Scientist: The target is a plasmid stabilization protein from Pseudomonadota: MKLSYEFNPIAEIELEQAVEYYESLLPGKGQELLDVAEEAIDFICTHPEASECRRGNIRSKVLLPAHRWHYTIHYRIKGEMILILAFAHQKQQPYYWLSRQ

The starting binder is a nanobody, numbered sequentially along its chain: EVQLVESGGGLVQPGGSLRLSCAASGRSFSFYSMGWFRQAPGKGRELVASISRNGGSTYYPDSVEGRFTISRDNAKRMVYLQMNSLRAEDTAVYYCAASVFFSPSSPPLYWGQGTQVTVSS

The predicted pose of the binder on its target:
């Protein structure tokens, strides 16, 4: 069973900014990041409890391959819905997104 | 970031057709999912069509399925809505919208200004 998802608005802007950044470095690179992010979201929605639960009900999925992409998707399961709280670069302050709903 | 401008609205008789266009400007159009929303007087905006960034996946609610067709041309940075078999209840302002990923419960990141469609005898 595959759950539906929604983005916190700030998380979606984080993804947009990351995609725009990589696209400015090399044409097509932003599309590669989008493809990887989409695969990660699909994995989260298909296997919502496979990722490590580190803080309360919040889980984190590192984008793969991890040596190439330095982002983590932080999310929460609420009923049959995935709430994507952050698309976080790994150099950002840990838990800067913690107050998001 | 993208800016969106709709065109092609107007007055049409029931059973008629219209084609709406949405011109996009700004940064990379090709990584946004695109959609058309409509807002009838006194009602909220409702999604009537969406299309994935590469055009491979589309969505329509039951109220317009079979009558409306969304398409996109990434080279020309255009999104289209072909509306056939129009009915009086299709009367609304139609908005082009963009997001990285559309969600039923979240508003799109970017909106156009809207174009009026009126279906009346």
């Amino acid at each position: 069973m595959k759950l539906s998802y929604e983005f916190n608005p700030i998380a979606e802007i984080e993804l947009e900014q990351a995609v725009e950044y990589y696209e400015s470095l090399l044409p097509g690179k932003g599309q590669e990041l989008l493809d990887v992010a989409e695969e990660a979201i699909d994995f989260i929605c298909t296997h919502p409890e496979a990722s490590e639960c580190r803080r309360g009900n919040i889980r984190s999925k590192v984008l793969l391959p991890a040596h190439r992409w330095h982002y983590t998707i932080h999310y929460r399961i609420k009923g049959e819905m995935i709430l994507i709280l952050a698309f976080a670069h790994q150099k950002q302050q840990p838990y800067y997104w913690l107050s998001r709903q | 970031e993208v800016q969106l401008v709709e065109s092609g609205g107007g007055l049409v008789q029931p059973g008629g057709s219209l084609r709406l266009s949405c011109a996009a400007s700004g940064r990379s159009f090709s990584f946004y999912s695109m959609g058309w929303f409509r807002q009838a007087p006194g009602k909220g905006r409702e999604l009537v069509a969406s299309i994935s960034r590469n055009g491979g996946s589309t969505y329509y609610p039951d109220s317009v399925e079979g009558r409306f067709t969304i398409s996109r041309d990434n080279a020309k940075r255009m999104v289209y809505l072909q509306m056939n078999s129009l009915r009086a209840e299709d009367t609304a302002v139609y908005y082009c919208a963009a997001s990285v990923f559309f969600s039923p419960s979240s508003p799109p990141l970017y909106w156009g200004q809207g174009t009026q469609v009126t279906v009346s005898s």

Where do they meet?

Colleague: All structures and binding effects here are computed, not measured. The target offers helices bearing acidic Glu12, Glu16, Glu20 and Glu38 and hydrophobic Leu15, Val19, Leu34 and Ile41, beside a strand running from Ser4 to Phe7. The binder reaches them with all three CDR loops.

Scientist: What does the first mutant, R27G+S28I+Y110D, do?

Colleague: Predicted affinity falls. In CDR1, Gly27 gives up a salt bridge to target Glu20, though Ile28 reaches Glu23. In CDR3, Asp110 replaces tyrosine's hydrogen bond to target Glu16 with a like charge, which probably repels.

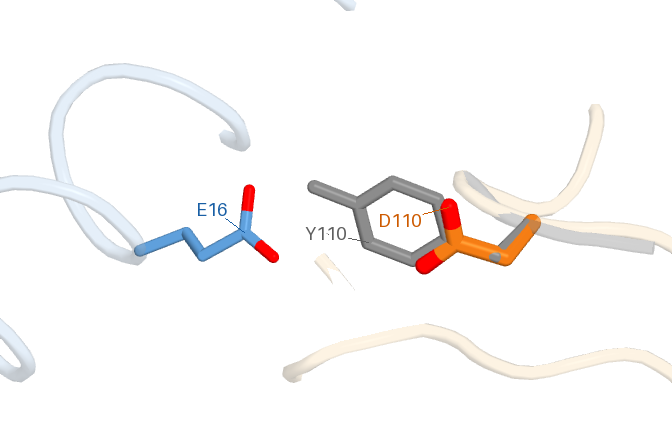
Y110D beside target Glu16, with the old side chain gray, the new one orange and target residues blue. Each close-up shows one of several predicted models, with close polar atoms joined by dashes; the description keeps to bonds found in a majority of the models.

Scientist: And F31L+R53I+P104S?

Colleague: The modelled interface deteriorates. Leu31 adds target Glu23 and Gln31 to its contacts, but Ile53 in CDR2 loses arginine's salt bridges to target Asp35 and Glu38 and only grazes the surface. Ser104, like the proline, makes no lasting contact.

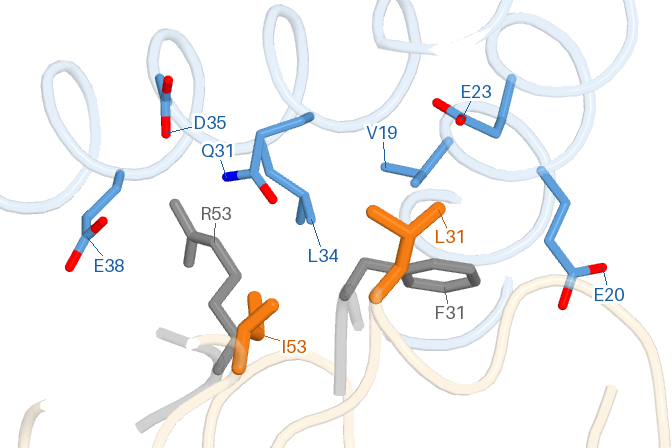
F31L and R53I near target Val19, Gln31, Leu34, Asp35 and Glu38.

Scientist: What about Y32G+L109F?

Colleague: Predicted affinity falls sharply, and the binder cannot be placed reliably. Tyr32 hydrogen-bonds to target Glu16 and Glu20, which glycine's missing side chain rules out. Leu109 lies against target Glu12, and either edit could be responsible.

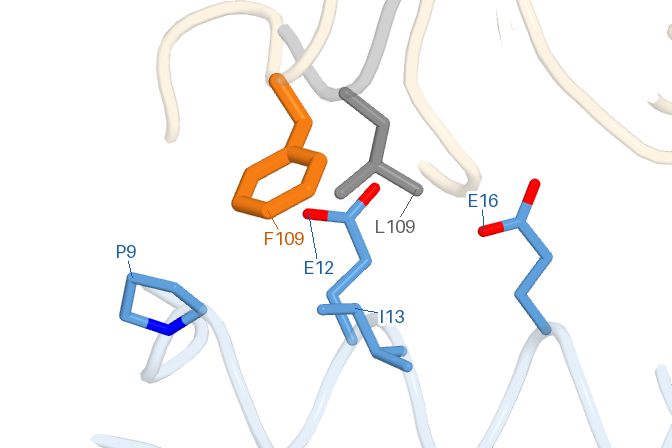
L109F near target Glu12, Ile13 and Glu16.

Scientist: V100Y+L109F?

Colleague: The modelled interface deteriorates greatly. Tyr100 reaches target Val19 and Leu34 but loses valine's packing and backbone hydrogen bond with Glu12, while Phe109 still touches Glu12. The ring at 100 may be too bulky.

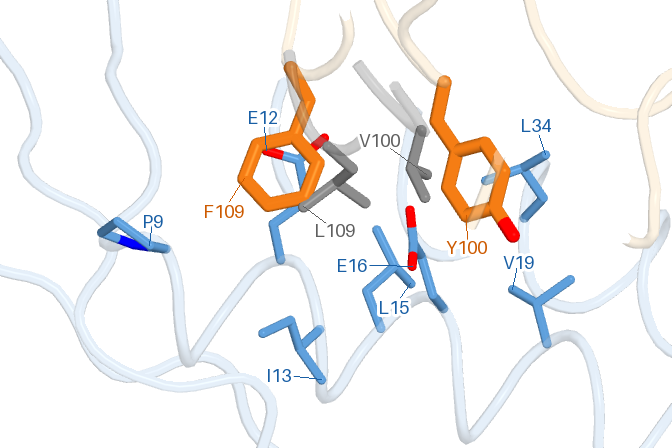
V100Y and L109F near target Glu12, Leu15, Val19 and Leu34.

Scientist: How does R27L+S105R fare?

Colleague: Predicted affinity falls. Arg105 gains a salt bridge to target Glu6, but Leu27 loses the one to Glu20, and the binder's framework Glu1 loses backbone hydrogen bonds to Glu16 and Glu20.

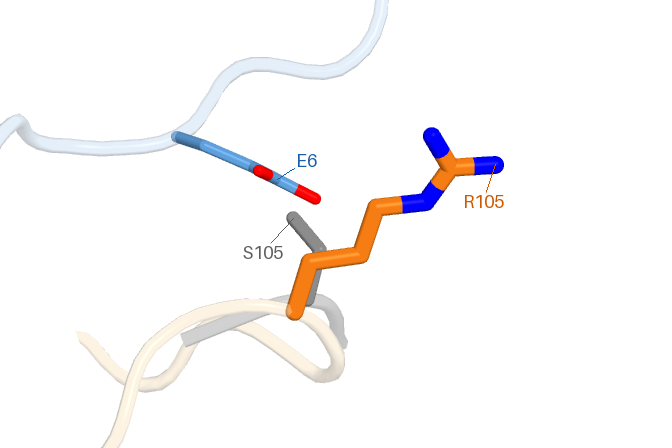
S105R beside target Glu6.

Scientist: And V100L+F101L, in CDR3?

Colleague: The modelled interface improves, making this the current lead. Leu100 stays on target Leu15 and Glu16. Leu101 keeps target Phe7, Leu15, Leu34 and Glu38 but loses Tyr5 and Ile41. The thinner contacts don't explain the gain.

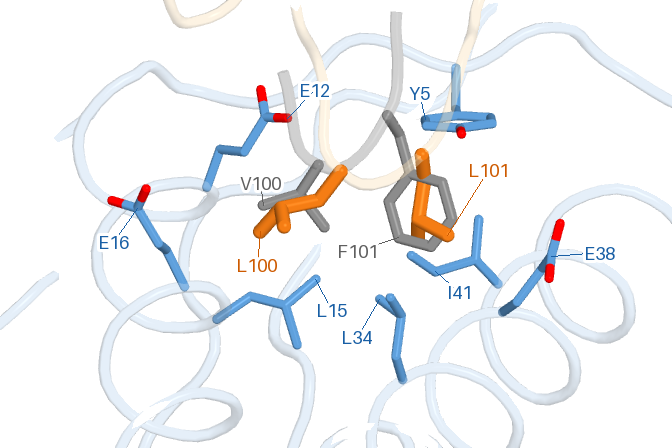
V100L and F101L among target Tyr5, Leu15, Glu16, Leu34 and Ile41.

Scientist: What does S28D+S105N+S106R do to that lead?

Colleague: Predicted affinity falls steeply. Asp28 puts a negative charge near target Glu23. Asn105 and Arg106 press against target Glu6, and the hydrogen bond from 106 to Phe7's backbone survives, but binder Ser103 leaves Tyr5. Repulsion and crowding are both plausible.

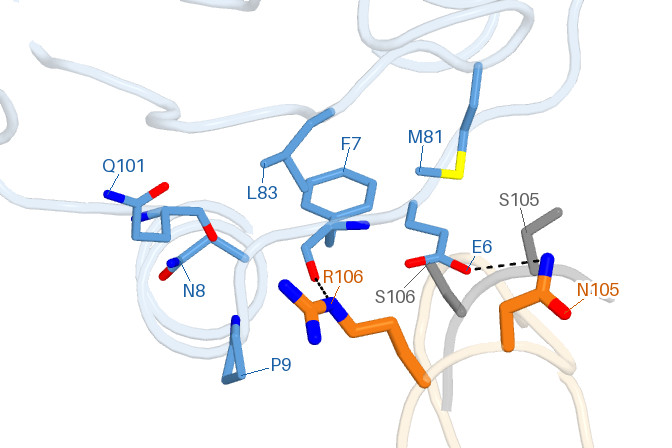
S105N and S106R near target Glu6 and Phe7.

Scientist: S105F+L109Y?

Colleague: There is a large fall in predicted affinity. Phe105 settles against target Ser4 and Met81, which serine only brushes, and Tyr109 adds Ile13 to its Glu12 contact. These added contacts don't account for the loss.

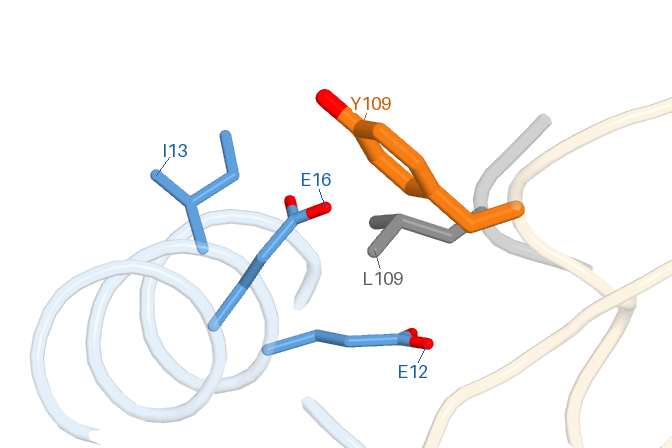
L109Y near target Glu12, Ile13 and Glu16.

Scientist: What happens with S106G+Y110M?

Colleague: The modelled interface deteriorates badly. Gly106 loses serine's hydrogen bond to the target's Phe7 backbone, and Met110 loses tyrosine's to Glu16. Removing both hydroxyls probably loosens CDR3.

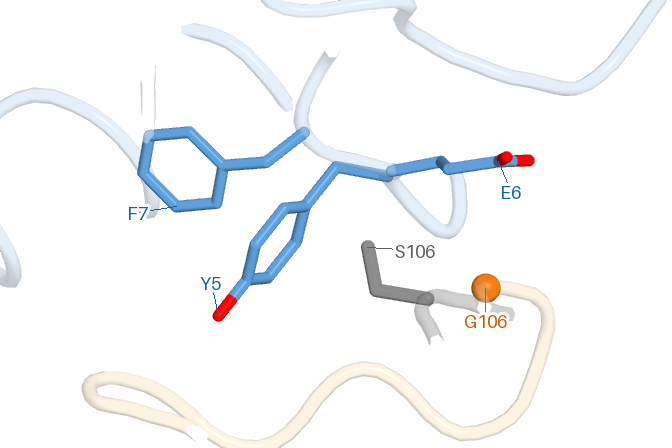
S106G beside target Tyr5, Glu6 and Phe7.

Scientist: And F31R+R53K+L100F?

Colleague: Predicted affinity falls heavily, with no trustworthy pose. Lys53 keeps its positive charge, but Arg31 brings one to where phenylalanine covers target Val19, and Phe100 adds bulk where leucine meets Leu15. Either might disrupt the fit.

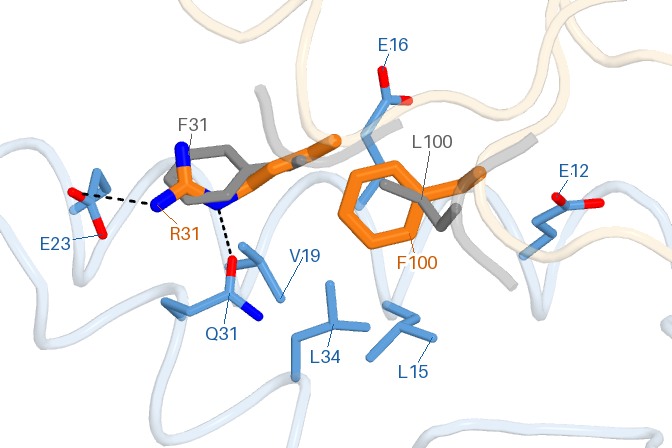
F31R and L100F near target Leu15, Glu16, Val19 and Glu23.

Scientist: Y32F+S106I?

Colleague: The modelled interface deteriorates. Phe32 rests on target Glu16 without tyrosine's hydrogen bond, and Ile106 trades the bond to Phe7's backbone for packing on Tyr5. Nonpolar contact seems a poor substitute here.

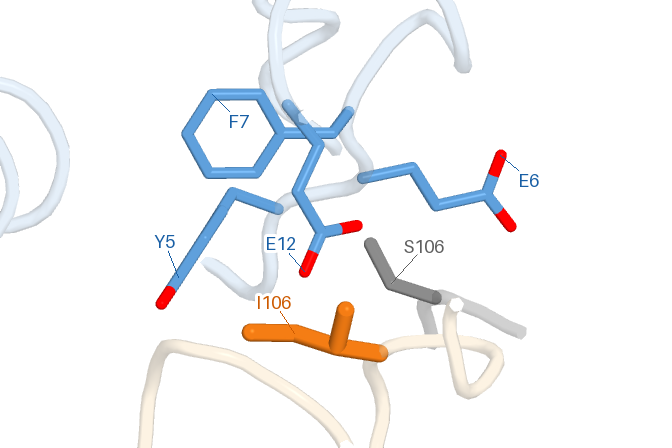
S106I near target Tyr5, Glu6 and Phe7.

Scientist: What about F102L+P104S?

Colleague: Predicted affinity rises, and this becomes the current lead. Leu102 gives up a backbone hydrogen bond to target Tyr5, but Ser104 makes one and lies against Tyr5 and Phe7, while binder Ser103 also bonds to Tyr5. Replacing rigid proline may let the loop settle along the strand, though the edits aren't separated.

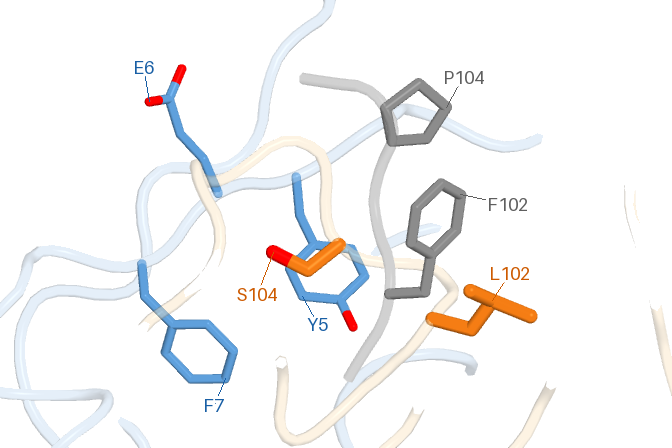
F102L and P104S near target Tyr5, Glu6 and Phe7, with the old binder laid onto the new pose.

Scientist: And F31L+L101F?

Colleague: Predicted affinity falls. Phe101 adds target Leu15 and Ile41, but Leu31 gains Leu34 while leaving Val19 and Gly30. Binder Ser103 also loses its hold on Tyr5, which may outweigh the extra packing.

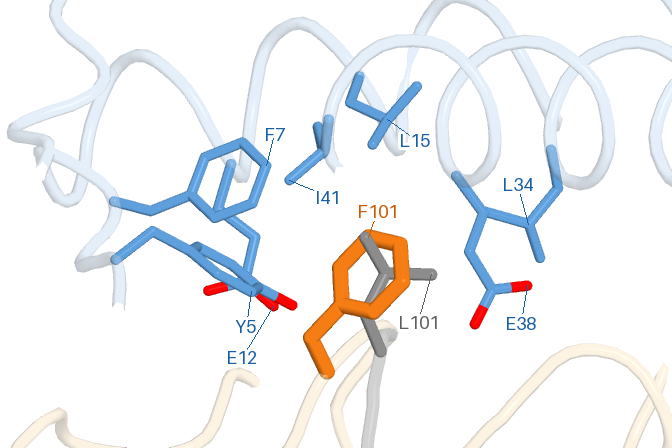
L101F among target Phe7, Leu15, Leu34 and Ile41.

Scientist: F31R+S104G?

Colleague: The modelled interface deteriorates severely. Arg31 forms a salt bridge with target Glu23 but abandons Val19, Gly30 and Gln31, and Gly104 lets go of Tyr5 and Phe7. The charge pair apparently cannot repay those losses.

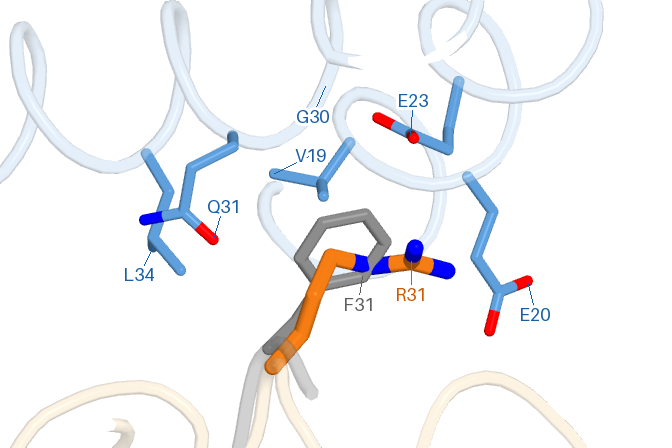
F31R near target Val19, Glu23, Gly30 and Gln31.

Scientist: What comes of F31L+R53L+L101F?

Colleague: The modelled interface improves, so all three edits enter the current lead. Leu31 keeps phenylalanine's contacts and adds target Leu34, while Phe101 adds Leu15, Ala37 and Ile41. Leu53 exchanges arginine's salt bridges for packing on target Gln31. Since F31L+L101F alone loses ground, R53L makes the difference in this background, perhaps by letting the other two seat more fully.

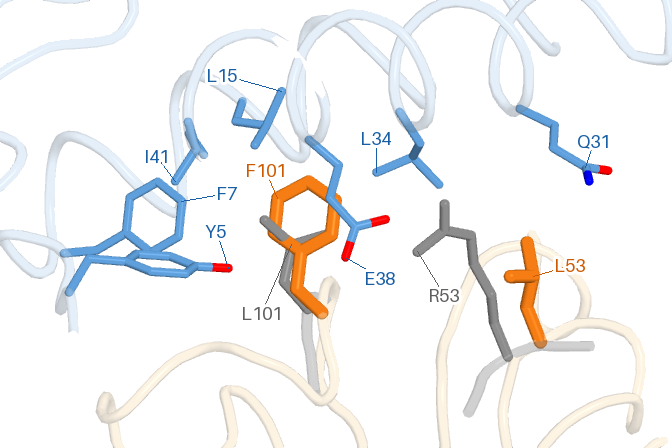
R53L and L101F near target Phe7, Gln31, Leu34, Glu38 and Ile41.

Scientist: And L53I+S106N?

Colleague: Predicted affinity falls a long way. Ile53 only skims target Gln31. Asn106 keeps the bond to Phe7's backbone and adds one to target Glu12, yet binder Ser103 loses Tyr5 and Leu31 loses Val19. The new shapes may nudge their neighbours out of place.

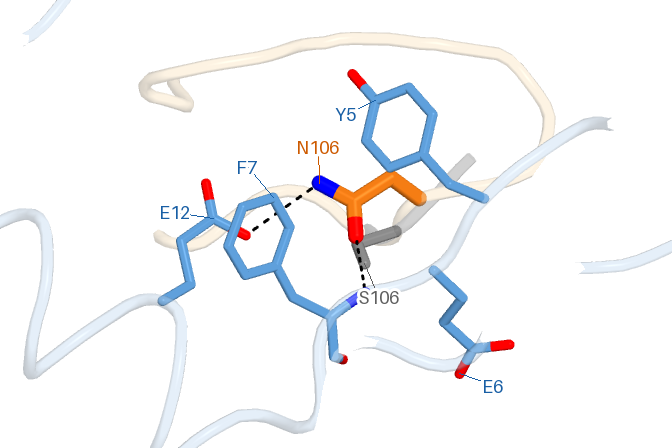
S106N near target Tyr5, Glu6, Phe7 and Glu12.

Scientist: S103R+P107M?

Colleague: The modelled interface deteriorates markedly. Arg103 loses serine's hydrogen bonds to target Tyr5 and Glu38 and sits near the target's Lys2, a likely repulsion. Met107, like proline, hardly reaches target Glu12.

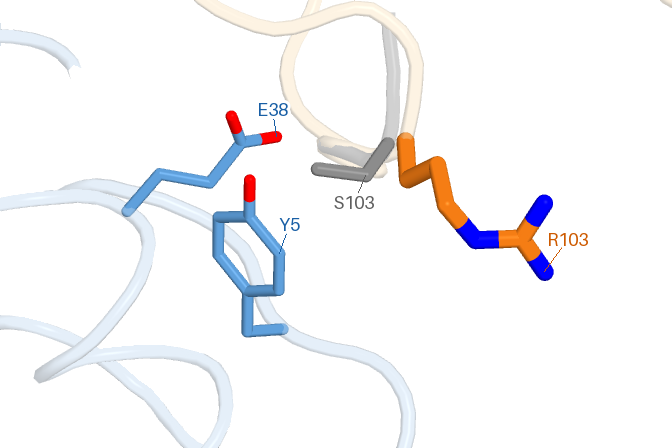
S103R near target Tyr5 and Glu38.

Scientist: What does L31F+L100V+S104P do?

Colleague: Predicted affinity falls sharply, and no dependable pose emerges. These restore starting residues at positions touching target Val19, Leu15 and Tyr5 respectively. Their failure together suggests that they suit the other accumulated edits poorly.

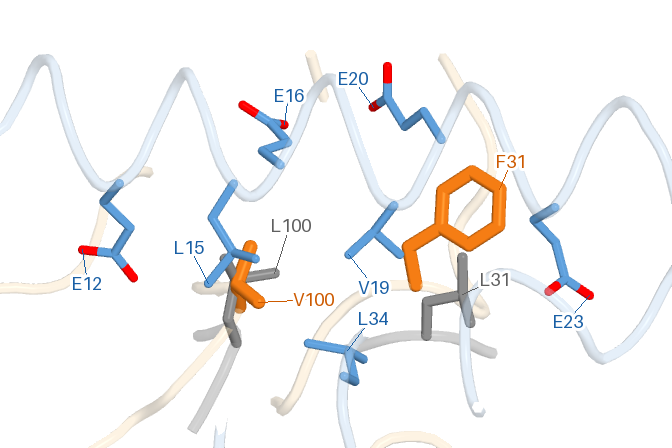
L31F and L100V near target Leu15, Glu16, Val19 and Leu34.

Scientist: And L53W+L100K?

Colleague: The modelled interface deteriorates drastically, again leaving the pose uncertain. Trp53 may be too large beside target Gln31, and Lys100 puts a charge where leucine touches hydrophobic Leu15 and Leu34.

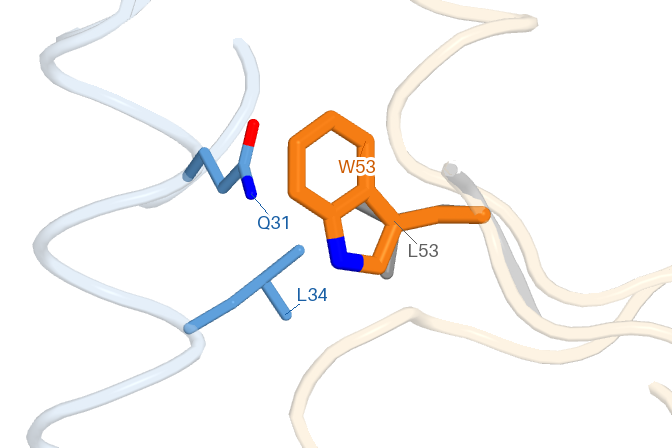
L53W near target Gln31 and Leu34, with the mutant laid onto the earlier design's pose.

Scientist: Which design comes out best?

Colleague: The one carrying F31L+R53L+V100L+F102L+P104S, with position 101 back at phenylalanine. Its modelled interface is confident and far better than the start's.

Its sequence is: EVQLVESGGGLVQPGGSLRLSCAASGRSFSLYSMGWFRQAPGKGRELVASISLNGGSTYYPDSVEGRFTISRDNAKRMVYLQMNSLRAEDTAVYYCAASLFLSSSSPPLYWGQGTQVTVSS

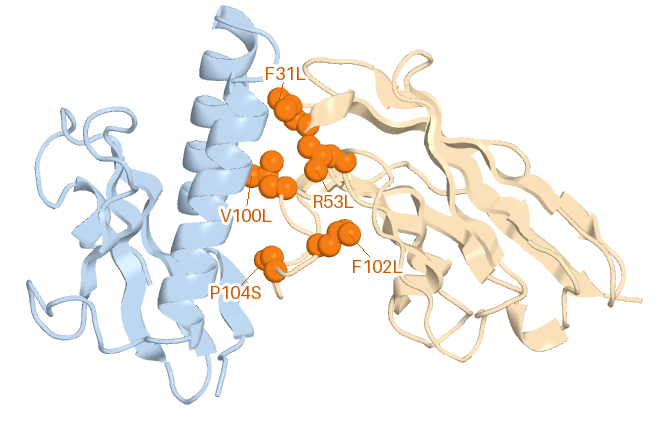
The final complex, with the target pale blue, the binder pale orange and side chains that differ from the start as orange spheres.

Scientist: So what does this target want from a binder?

Colleague: The predictions favor a hydrophobic centre with polar edges. Binder Leu31, Leu100 and Phe101 cover the target's Leu15, Val19, Leu34 and Ile41, with Leu53 on Gln31, and they seem to work as a set. Binder Tyr32 and Tyr110 supply hydroxyls to target Glu16, with Tyr32 also reaching Glu20, and Leu109 rests on Glu12. Small serines at 103 through 106 hydrogen-bond along the target's Tyr5 to Phe7 strand.

The predictions disfavor mutants with acids near the target's glutamates, charges at 31 or 100, rings at 100 or 109, or replacements for those serines and tyrosines. Because the edits come in groups, these are patterns rather than single-residue verdicts, and an extra salt bridge or more contact does not by itself raise predicted affinity.